# Tuning an antibody Fv against a Turicibacter PTS sugar transporter

The starting design is an antibody Fv modelled against a PTS sugar transporter from Turicibacter, possibly just one domain of it.

Target: MRMYQIKFHSIEDVKAFVNIANHYGYEIQLQRDAYQVDAKSILGVLSLGIGVPMTVLAYTLNASALKRELTSYLI

Starting Fv: VH: EVQLLESGGGLVQPGGSLRLSCAASGFTFRHSNMSWVRQAPGKGLELVSDINSKDDDLATYYSDSVKDRFTISRDDSKNTLYLQMNSLRAEDTAVYYCTVTDDDDEVYWGQGTLVTVSS VL: DIQLTQSPSSLSASVGDRVTITCRASQSSPFKFNNVVHWYQQKPGKAPKLLIYRTSNLASGVPSRFSGSGSGTDFTLTISSLQPEDFATYYCQHFLQLPFTFGGGTKVEIK

The two are predicted to dock like this:
């Protein structure tokens, strides 16, 4: 898996992120501390909150396309 | 059409050095993660080293068996992947394959180049 | 490191046989998702080629007699009706975490 650090600043960021995650056929998880959710689930991602650092976990050999689309959220 | 062509293999004495090259074409090189995978005679596949795309972070990985002896690098201006192999040992004898993973999870392999480490 | 144990290590089969190859991971994915293994075919003297990606998806140009499945730690490659060109060695690879290791291989030979 490939890992990236991100942060959301609004609910609009969450909606955009979930839309991006759904472009990819591989599994994408979002982790905050001990909590890990499906990044393709709007309700799951909302449950982690806004304004805090989170880790994207992409289960693929190459997540370069995903990273390019996540540029606005990277920390 | 994706093409990967390895070169630089040969016979070398223990403790010697070789530099492998992989000339690549048919895909967007800066989008792609690349790796070296080796296969000792009659044995299975072993990941040697991995390097992330230029669009990512160029991060590298080395297996414990080659760490501190081998260096992976890429030159995106030449669409070429490299493996510098130093302090070679008999157990490094293998066919070395260049591999690429594109944005669509397709994985392509070169034809391989043979490295033989023998007295 | 995650180990992949393939079984059998070799098998003999006739043209037309149904063949099943197993790959077992030493750890499962968190939350039970299954799309974490690739399968490769390698013929003698040739480079490996991608056969199945993300557990169950056929790579481009791969015949429909090949299929993949899996859950938890157990993944399978099935050849529904073995053809002469299918005599090769098959490897699984995981991408759960670095290093993305390979299974030890399964050699399929003519009976």
């Amino acid at each position: 898996m490939r890992m990236y650090q991100i942060k959301f600043h609004s609910i609009e960021d969450v909606k955009a992120f979930v839309n991006i995650a759904n472009h990819y056929g591989y599994e994408i998880q979002l982790q905050r501390d001990a909590y890990q959710v499906d990044a393709k689930s709007i309700l799951g991602v909302l449950s982690l909150g806004i304004g805090v650092p989170m880790t994207v976990l992409a289960y693929t050999l190459n997540a370069s396309a995903l990273k390019r689309e996540l540029t606005s959220y990277l920390i | 059409e994706v093409q990967l062509l390895e070169s630089g293999g040969g016979l070398v004495q223990p403790g010697g050095s070789l530099r492998l090259s992989c000339a690549a074409s048919g895909f967007t090189f800066r989008h792609s993660n690349m790796s070296w995978v080796r296969q000792a005679p009659g044995k299975g596949l072993e990941l040697v080293s991995d390097i992330n795309s230029k669009d990512d972070d160029l991060a590298t990985y080395y297996s414990d068996s080659v760490k501190d002896r081998f260096t992976i690098s890429r030159d995106d201006s030449k669409n070429t992947l490299y493996l510098q192999m130093n302090s070679l040992r008999a157990e490094d004898t293998a066919v070395y394959y260049c591999t690429v993973t594109d944005d669509d999870d397709e994985v392509y392999w070169g034809q391989g180049t043979l490295v033989t480490v023998s007295s | 490191d995650i180990q992949l144990t393939q079984s059998p290590s070799s098998l003999s089969a006739s043209v037309g046989d149904r063949v099943t190859i197993t790959c077992r991971a030493s750890q499962s994915s968190p939350f039970k998702f299954n799309n974490v293994v690739h399968w490769y075919q390698q013929k003698p003297g040739k480079a490996p080629k991608l056969l199945i990606y993300r557990t169950s998806n056929l790579a481009s140009g791969v015949p429909s007699r090949f299929s993949g499945s899996g859950s938890g730690t157990d993944f399978t490659l099935t050849i529904s009706s073995l053809q002469p060109e299918d005599f090769a060695t098959y490897y699984c690879q995981h991408f759960l975490q670095l290093p993305f290791t390979f299974g030890g291989g399964t050699k399929v030979e003519i009976k």

Binder residues carry HC (heavy chain) or LC (light chain), numbered sequentially along each chain; unprefixed residues belong to the target. The Fv straddles the Y59–N62 loop. Aspartates in CDR-H2 and CDR-H3 face R2 on a strand and K67 and R68 on a helix, while LC aromatics lie against Y59 and L61. All structures and binding effects here are computed predictions, not measurements.

## Mutant 1

With LC N35->K and LC F100->Y, the Fv is expected to bind about as well as the starting design. In CDR-L1, LC K35 keeps the hydrogen bond to the G25 backbone and adds contact with E27. In CDR-L3, LC Y100 still touches L61 but trades packing on R2 for a hydrogen bond to the M1 backbone. Neither substitution is kept.

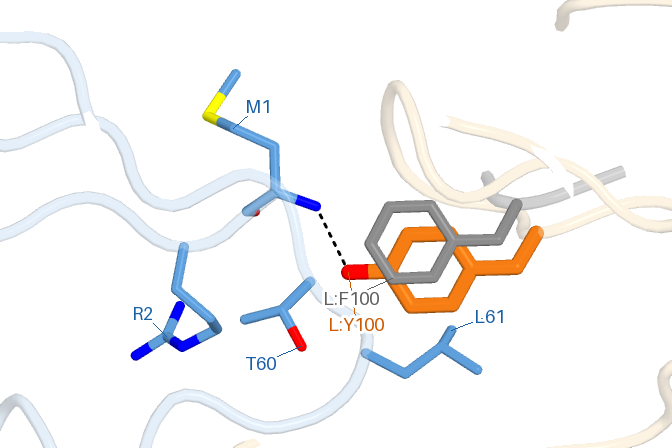
LC F100->Y near M1, R2 and L61, with the old side chain gray, the new one orange and target residues blue. Dashes in these pictures mark polar contacts in a single prediction; some don't hold up in repeat predictions, and the text doesn't count them.

## Mutant 2

Combining HC D55->N, HC D103->I and LC P30->F is expected to give a weaker binder. Both aspartates formed salt bridges with R68, which their neutral replacements cannot do, and HC I103 also loses the hydrogen bond to the A65 backbone. LC F30 only grazes Q36. Leaving R68 without its acidic partners is the likely cost.

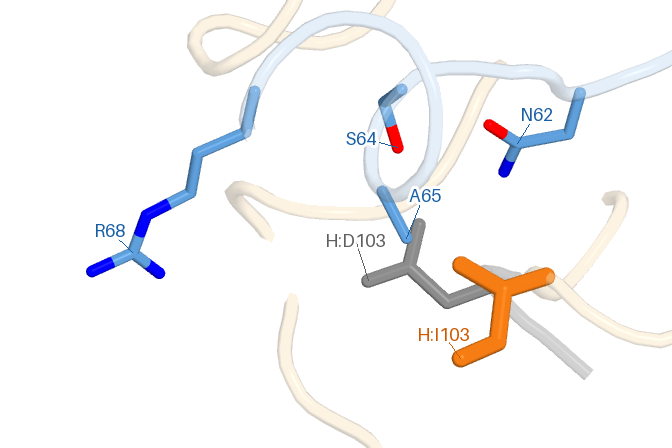
HC D103->I beside S64, A65 and R68.

## Mutant 3

HC D57->R, HC D103->I and LC F95->Y together are expected to make a much weaker binder. No reliable pose emerges, so the new contacts are unknown. Putting arginine near K67 while removing a partner of R68 looks electrostatically unfavorable, but changing LC F95, which rests on Y59, T60 and L61, may also matter.

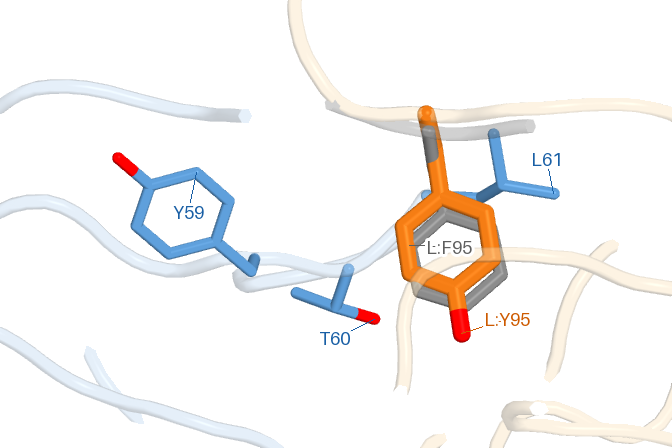
LC F95->Y by Y59, T60 and L61.

## Mutant 4

The mutant carrying HC D56->V, HC D102->K and LC F95->W is expected to be a far weaker binder. Its placement is also uncertain. Valine cannot reproduce the HC D56 salt bridge to K67 or its hydrogen bond to Y4, lysine adds positive charge near a basic surface, and tryptophan may crowd the loop. Any of these could be responsible.

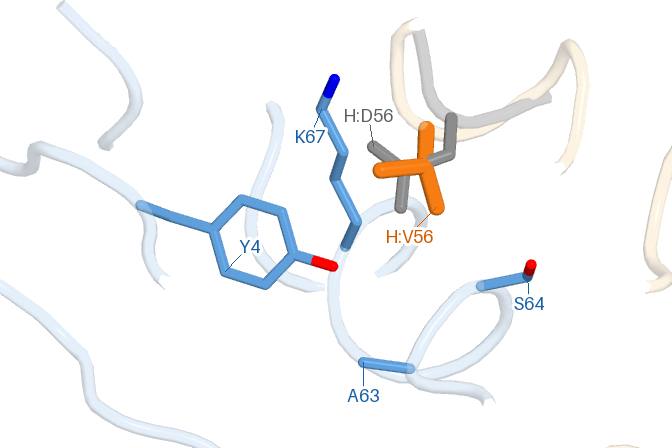
HC D56->V near Y4 and K67.

## Mutant 5

A much weaker binder is expected from HC D56->Y, LC F33->L and LC L96->M. HC Y56 spreads across R2, Y4 and the helix but loses the K67 salt bridge. LC L33 keeps the old contacts, LC M96 loosens from Y59, and HC hydrogen bonds to L61 and N62 disappear. Extra packing apparently does not repay the lost polar pairing.

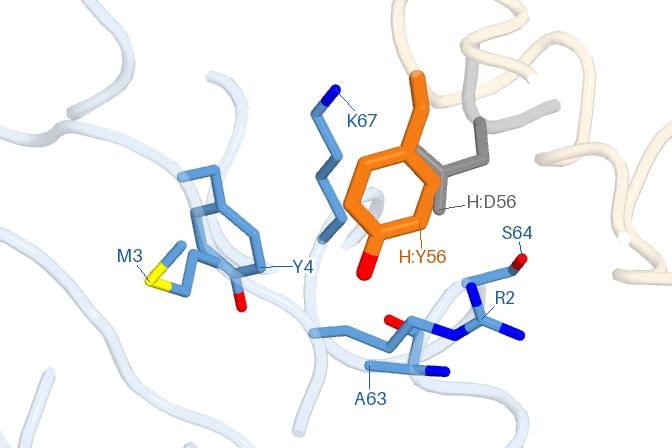
HC D56->Y among R2, Y4, S64 and K67.

## Mutant 6

Pairing LC F31->L with LC F100->Y is expected to produce a stronger binder. LC L31 touches Q29 and V37 as well as Q36, and LC Y100 again hydrogen-bonds to the M1 backbone. R2 switches partners from HC D50 to HC D56 and HC D57. Mutant 1 showed that switch too, so the tyrosine alone may not explain the gain. This becomes the parent sequence.

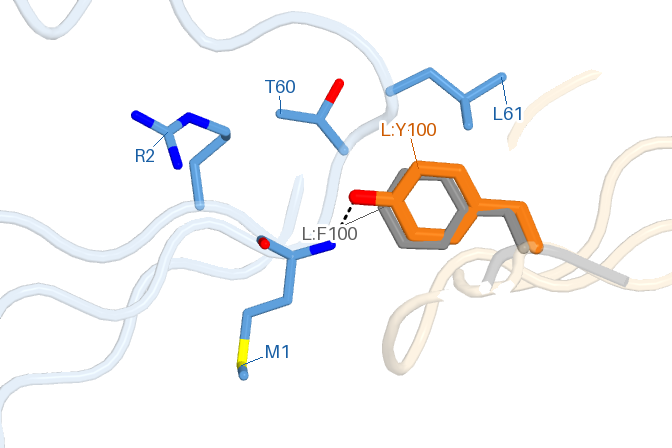
LC F100->Y next to M1, R2, T60 and L61.

## Mutant 7

With HC S53->D, HC D57->N and LC L31->N, the Fv is expected to be a weaker binder than the parent sequence. HC D53 preserves the hydrogen bond to S64, but HC N57 gives up the R2 salt bridge, and LC N31 swaps its packing for a hydrogen bond to Q29. The HC D55 bridge to R68 also goes, so lost charge pairing and lost packing may both contribute.

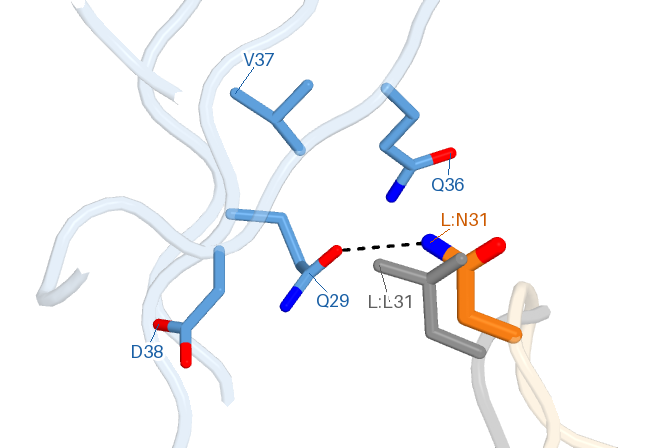
LC L31->N near Q29, Q36 and V37.

## Mutant 8

HC T101->V plus LC F33->L is also expected to be a weaker binder. Valine, similar in shape to threonine, keeps the contacts with L61 and N62. LC L33 leaves the E27, Q29 and Y59 patch, making it the likelier cause, although leucine held those contacts in mutant 5.

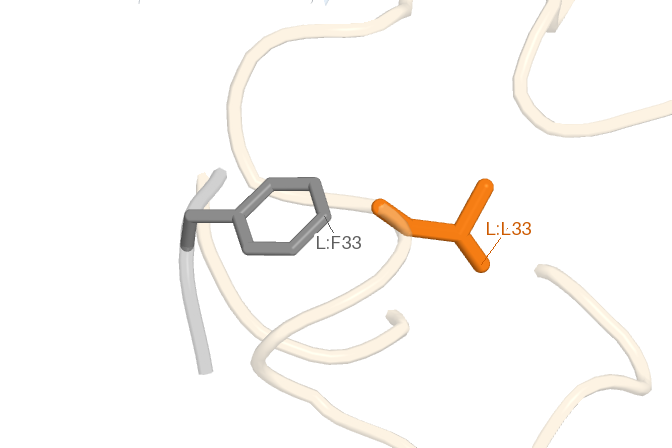
LC F33->L, with the old binder overlaid on the new pose and no target residue close enough to draw.

## Mutant 9

Substituting HC S32->K, HC D105->T and LC L96->H is expected to yield a far weaker binder. HC T105 loses the hydrogen bond to T60, while HC K32 only brushes N62 and LC H96 stays on Y59. CDR-H2 salt bridges to R2 and R68 vanish too. Making the HC less negative plausibly suits this basic site poorly.

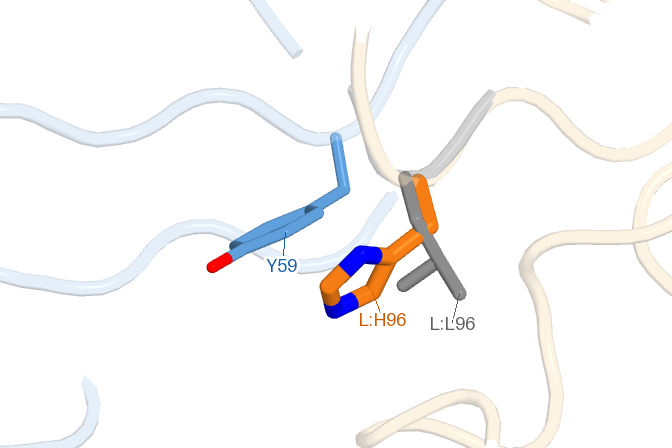
LC L96->H beside Y59.

## Mutant 10

HC S32->D, HC D103->E and LC L31->F are expected to make a stronger binder. The longer HC E103 keeps the R68 salt bridge while reaching S64 and hydrogen-bonding to the A65 backbone. The restored LC F31 now occupies a hydrophobic patch of M1, M3 and L57. HC D32 makes little contact, though its charge may help. The individual contributions are unresolved, and all three enter the parent sequence.

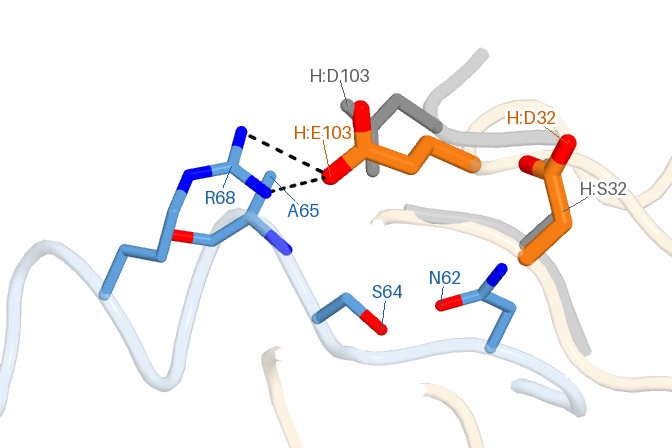
HC D103->E and HC S32->D near N62, S64, A65 and R68.

## Mutant 11

The set HC N33->S, LC P30->K and LC F31->Y is expected to leave binding essentially unchanged. In CDR-H1, HC S33 keeps the hydrogen bond to the L61 backbone but no longer lies against N62. LC Y31 covers the same patch as phenylalanine, and LC K30 just skims Q36. The parent sequence stays.

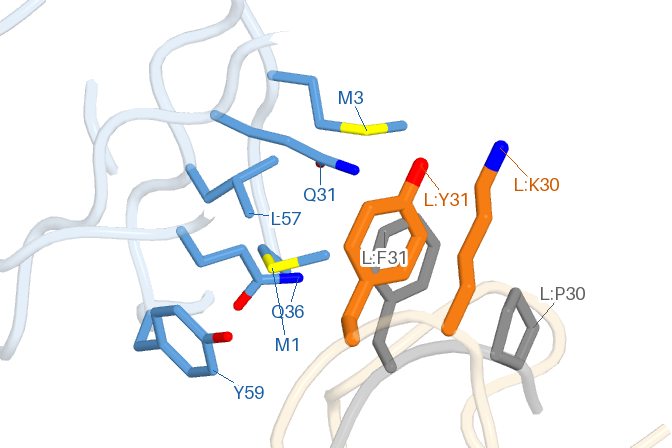
LC F31->Y and LC P30->K around M1, M3, Q36 and L57.

## Mutant 12

With LC P30->K, LC F31->Y and LC Q97->L, a stronger binder is expected. LC Y31 stays on M1, M3 and L57, and LC K30 remains peripheral. LC L97 comes lightly against M1 and M3, while neighboring LC L96 gains packing on Y59. Comparison with mutant 11 points to the added leucine, the retained HC N33, or both. This is the new parent sequence.

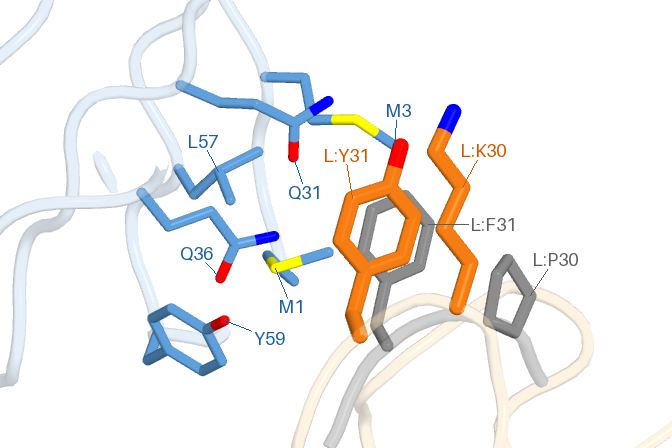
LC F31->Y and LC P30->K alongside M1, M3, Q31 and L57.

## Mutant 13

HC N33->D, HC E103->D and LC N34->G are expected to give a much weaker binder. HC D33 gains a salt bridge to R2 but drops the hydrogen bond to the L61 backbone, possibly because aspartate lacks asparagine's donor group. HC D103 keeps R68 but loses A65. LC G34 contributes little contact and may loosen CDR-L1.

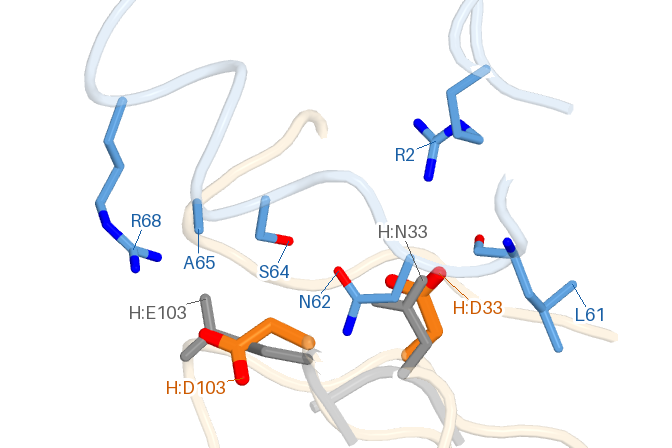
HC E103->D and HC N33->D near R2, L61, A65 and R68.

## Mutant 14

Combining HC N33->D and HC E103->D with LC T55->A is expected to make a weaker binder. Position LC 55, in CDR-L2, makes no lasting contact with either side chain. HC D103 still pairs with R68, but its hydrogen bond to A65 goes, and HC D33 again trades L61 for R2. The shared HC substitutions are the natural suspects.

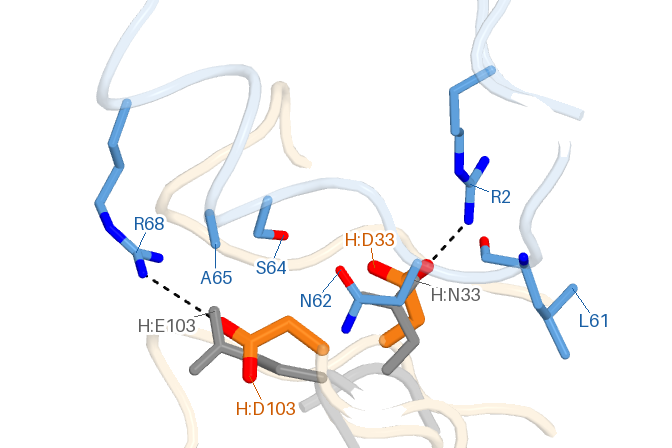
HC E103->D and HC N33->D with R2, N62, A65 and R68.

## Mutant 15

The Fv with LC Y31->D, LC H38->Y and LC L96->Y is expected to be a far weaker binder. LC D31 abandons M1, M3 and L57, a hydrophobic patch ill suited to a charged group. LC Y38 still meets L61, while LC Y96 keeps M1 but loses Y59. Reduced hydrophobic packing probably explains much of the drop.

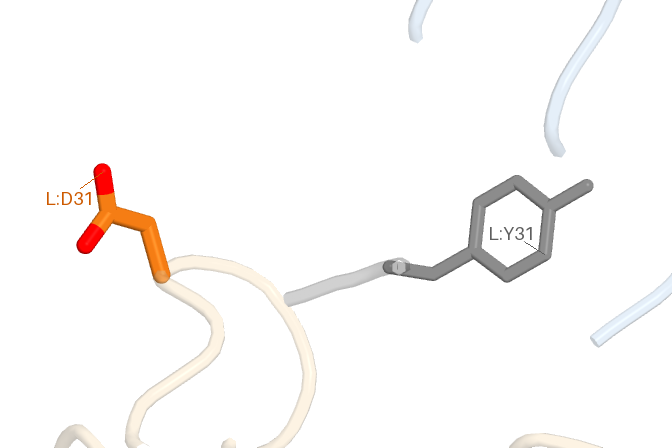
LC Y31->D, with the old binder superimposed on the new pose and no target residue near enough to show.

## Mutant 16

HC T101->V with HC E103->D is expected to bind about as well as the parent sequence, which is retained. HC V101 preserves the L61 and N62 contacts. HC D103 loses both A65 and R68, so the contacts do not explain the tolerance. The result does shift suspicion in mutants 13 and 14 toward HC N33->D.

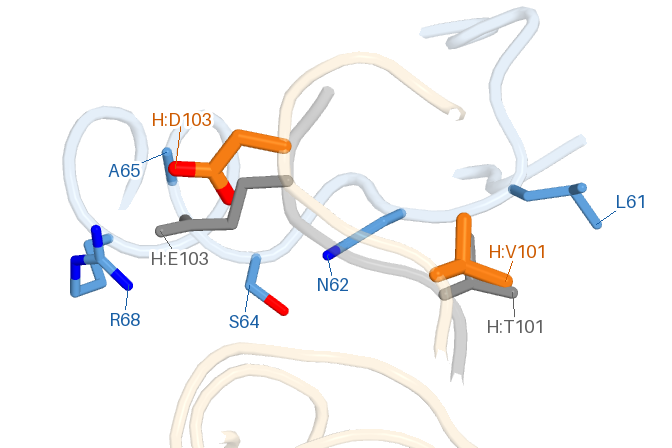
HC T101->V and HC E103->D beside L61, N62, A65 and R68.

## Mutant 17

With HC D105->Q, LC N34->H and LC R54->K, the Fv is expected to be a much weaker binder. HC Q105 holds T60 and N62 but loses L61, as does LC H38. LC K54 slips away from Y26. The new hydrogen bond from LC H34 to E27 apparently cannot offset a looser grip on the central loop.

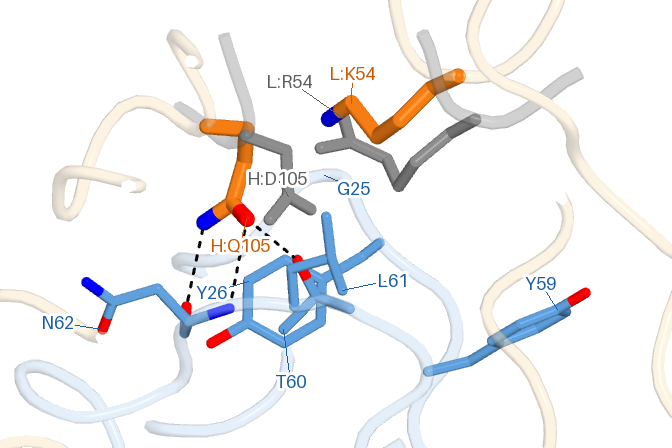
HC D105->Q and LC R54->K near Y26, T60, L61 and N62.

## What the predictions favor

Mutant 12 is the best design overall and is expected to be a much stronger binder than the start. It carries HC S32->D, HC D103->E, LC P30->K, LC F31->Y, LC Q97->L and LC F100->Y.

Final Fv: VH: EVQLLESGGGLVQPGGSLRLSCAASGFTFRHDNMSWVRQAPGKGLELVSDINSKDDDLATYYSDSVKDRFTISRDDSKNTLYLQMNSLRAEDTAVYYCTVTDEDDEVYWGQGTLVTVSS VL: DIQLTQSPSSLSASVGDRVTITCRASQSSKYKFNNVVHWYQQKPGKAPKLLIYRTSNLASGVPSRFSGSGSGTDFTLTISSLQPEDFATYYCQHFLLLPYTFGGGTKVEIK

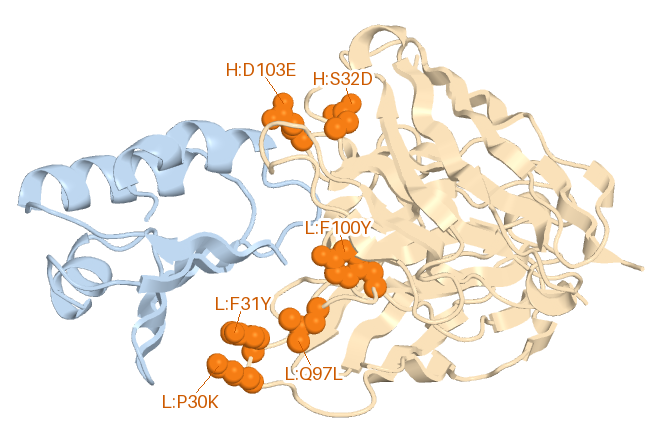
The final complex, with the target pale blue, the binder pale orange and side chains that differ from the start as orange spheres.

The predictions favor an acidic HC facing R2, K67 and R68: aspartate at HC 55, 56 and 57, and glutamate at HC 103, where aspartate can be tolerated. The central loop is best met by hydrogen bonds from HC N33, HC D105 and the CDR-H3 backbone, with threonine or valine at HC 101.

On the LC, they favor an aromatic at position 31 over M1, M3 and L57, with LC L97 nearby. LC F95 and LC L96 cover the central loop and pair with the M1 backbone, which LC Y100 also reaches.

Since substitutions came in groups, the cautions are inferences. Avoid neutralizing or reversing the HC acids, putting small polar residues at LC 31, or giving up the hydrogen bond from HC 33 to the L61 backbone for an extra salt bridge.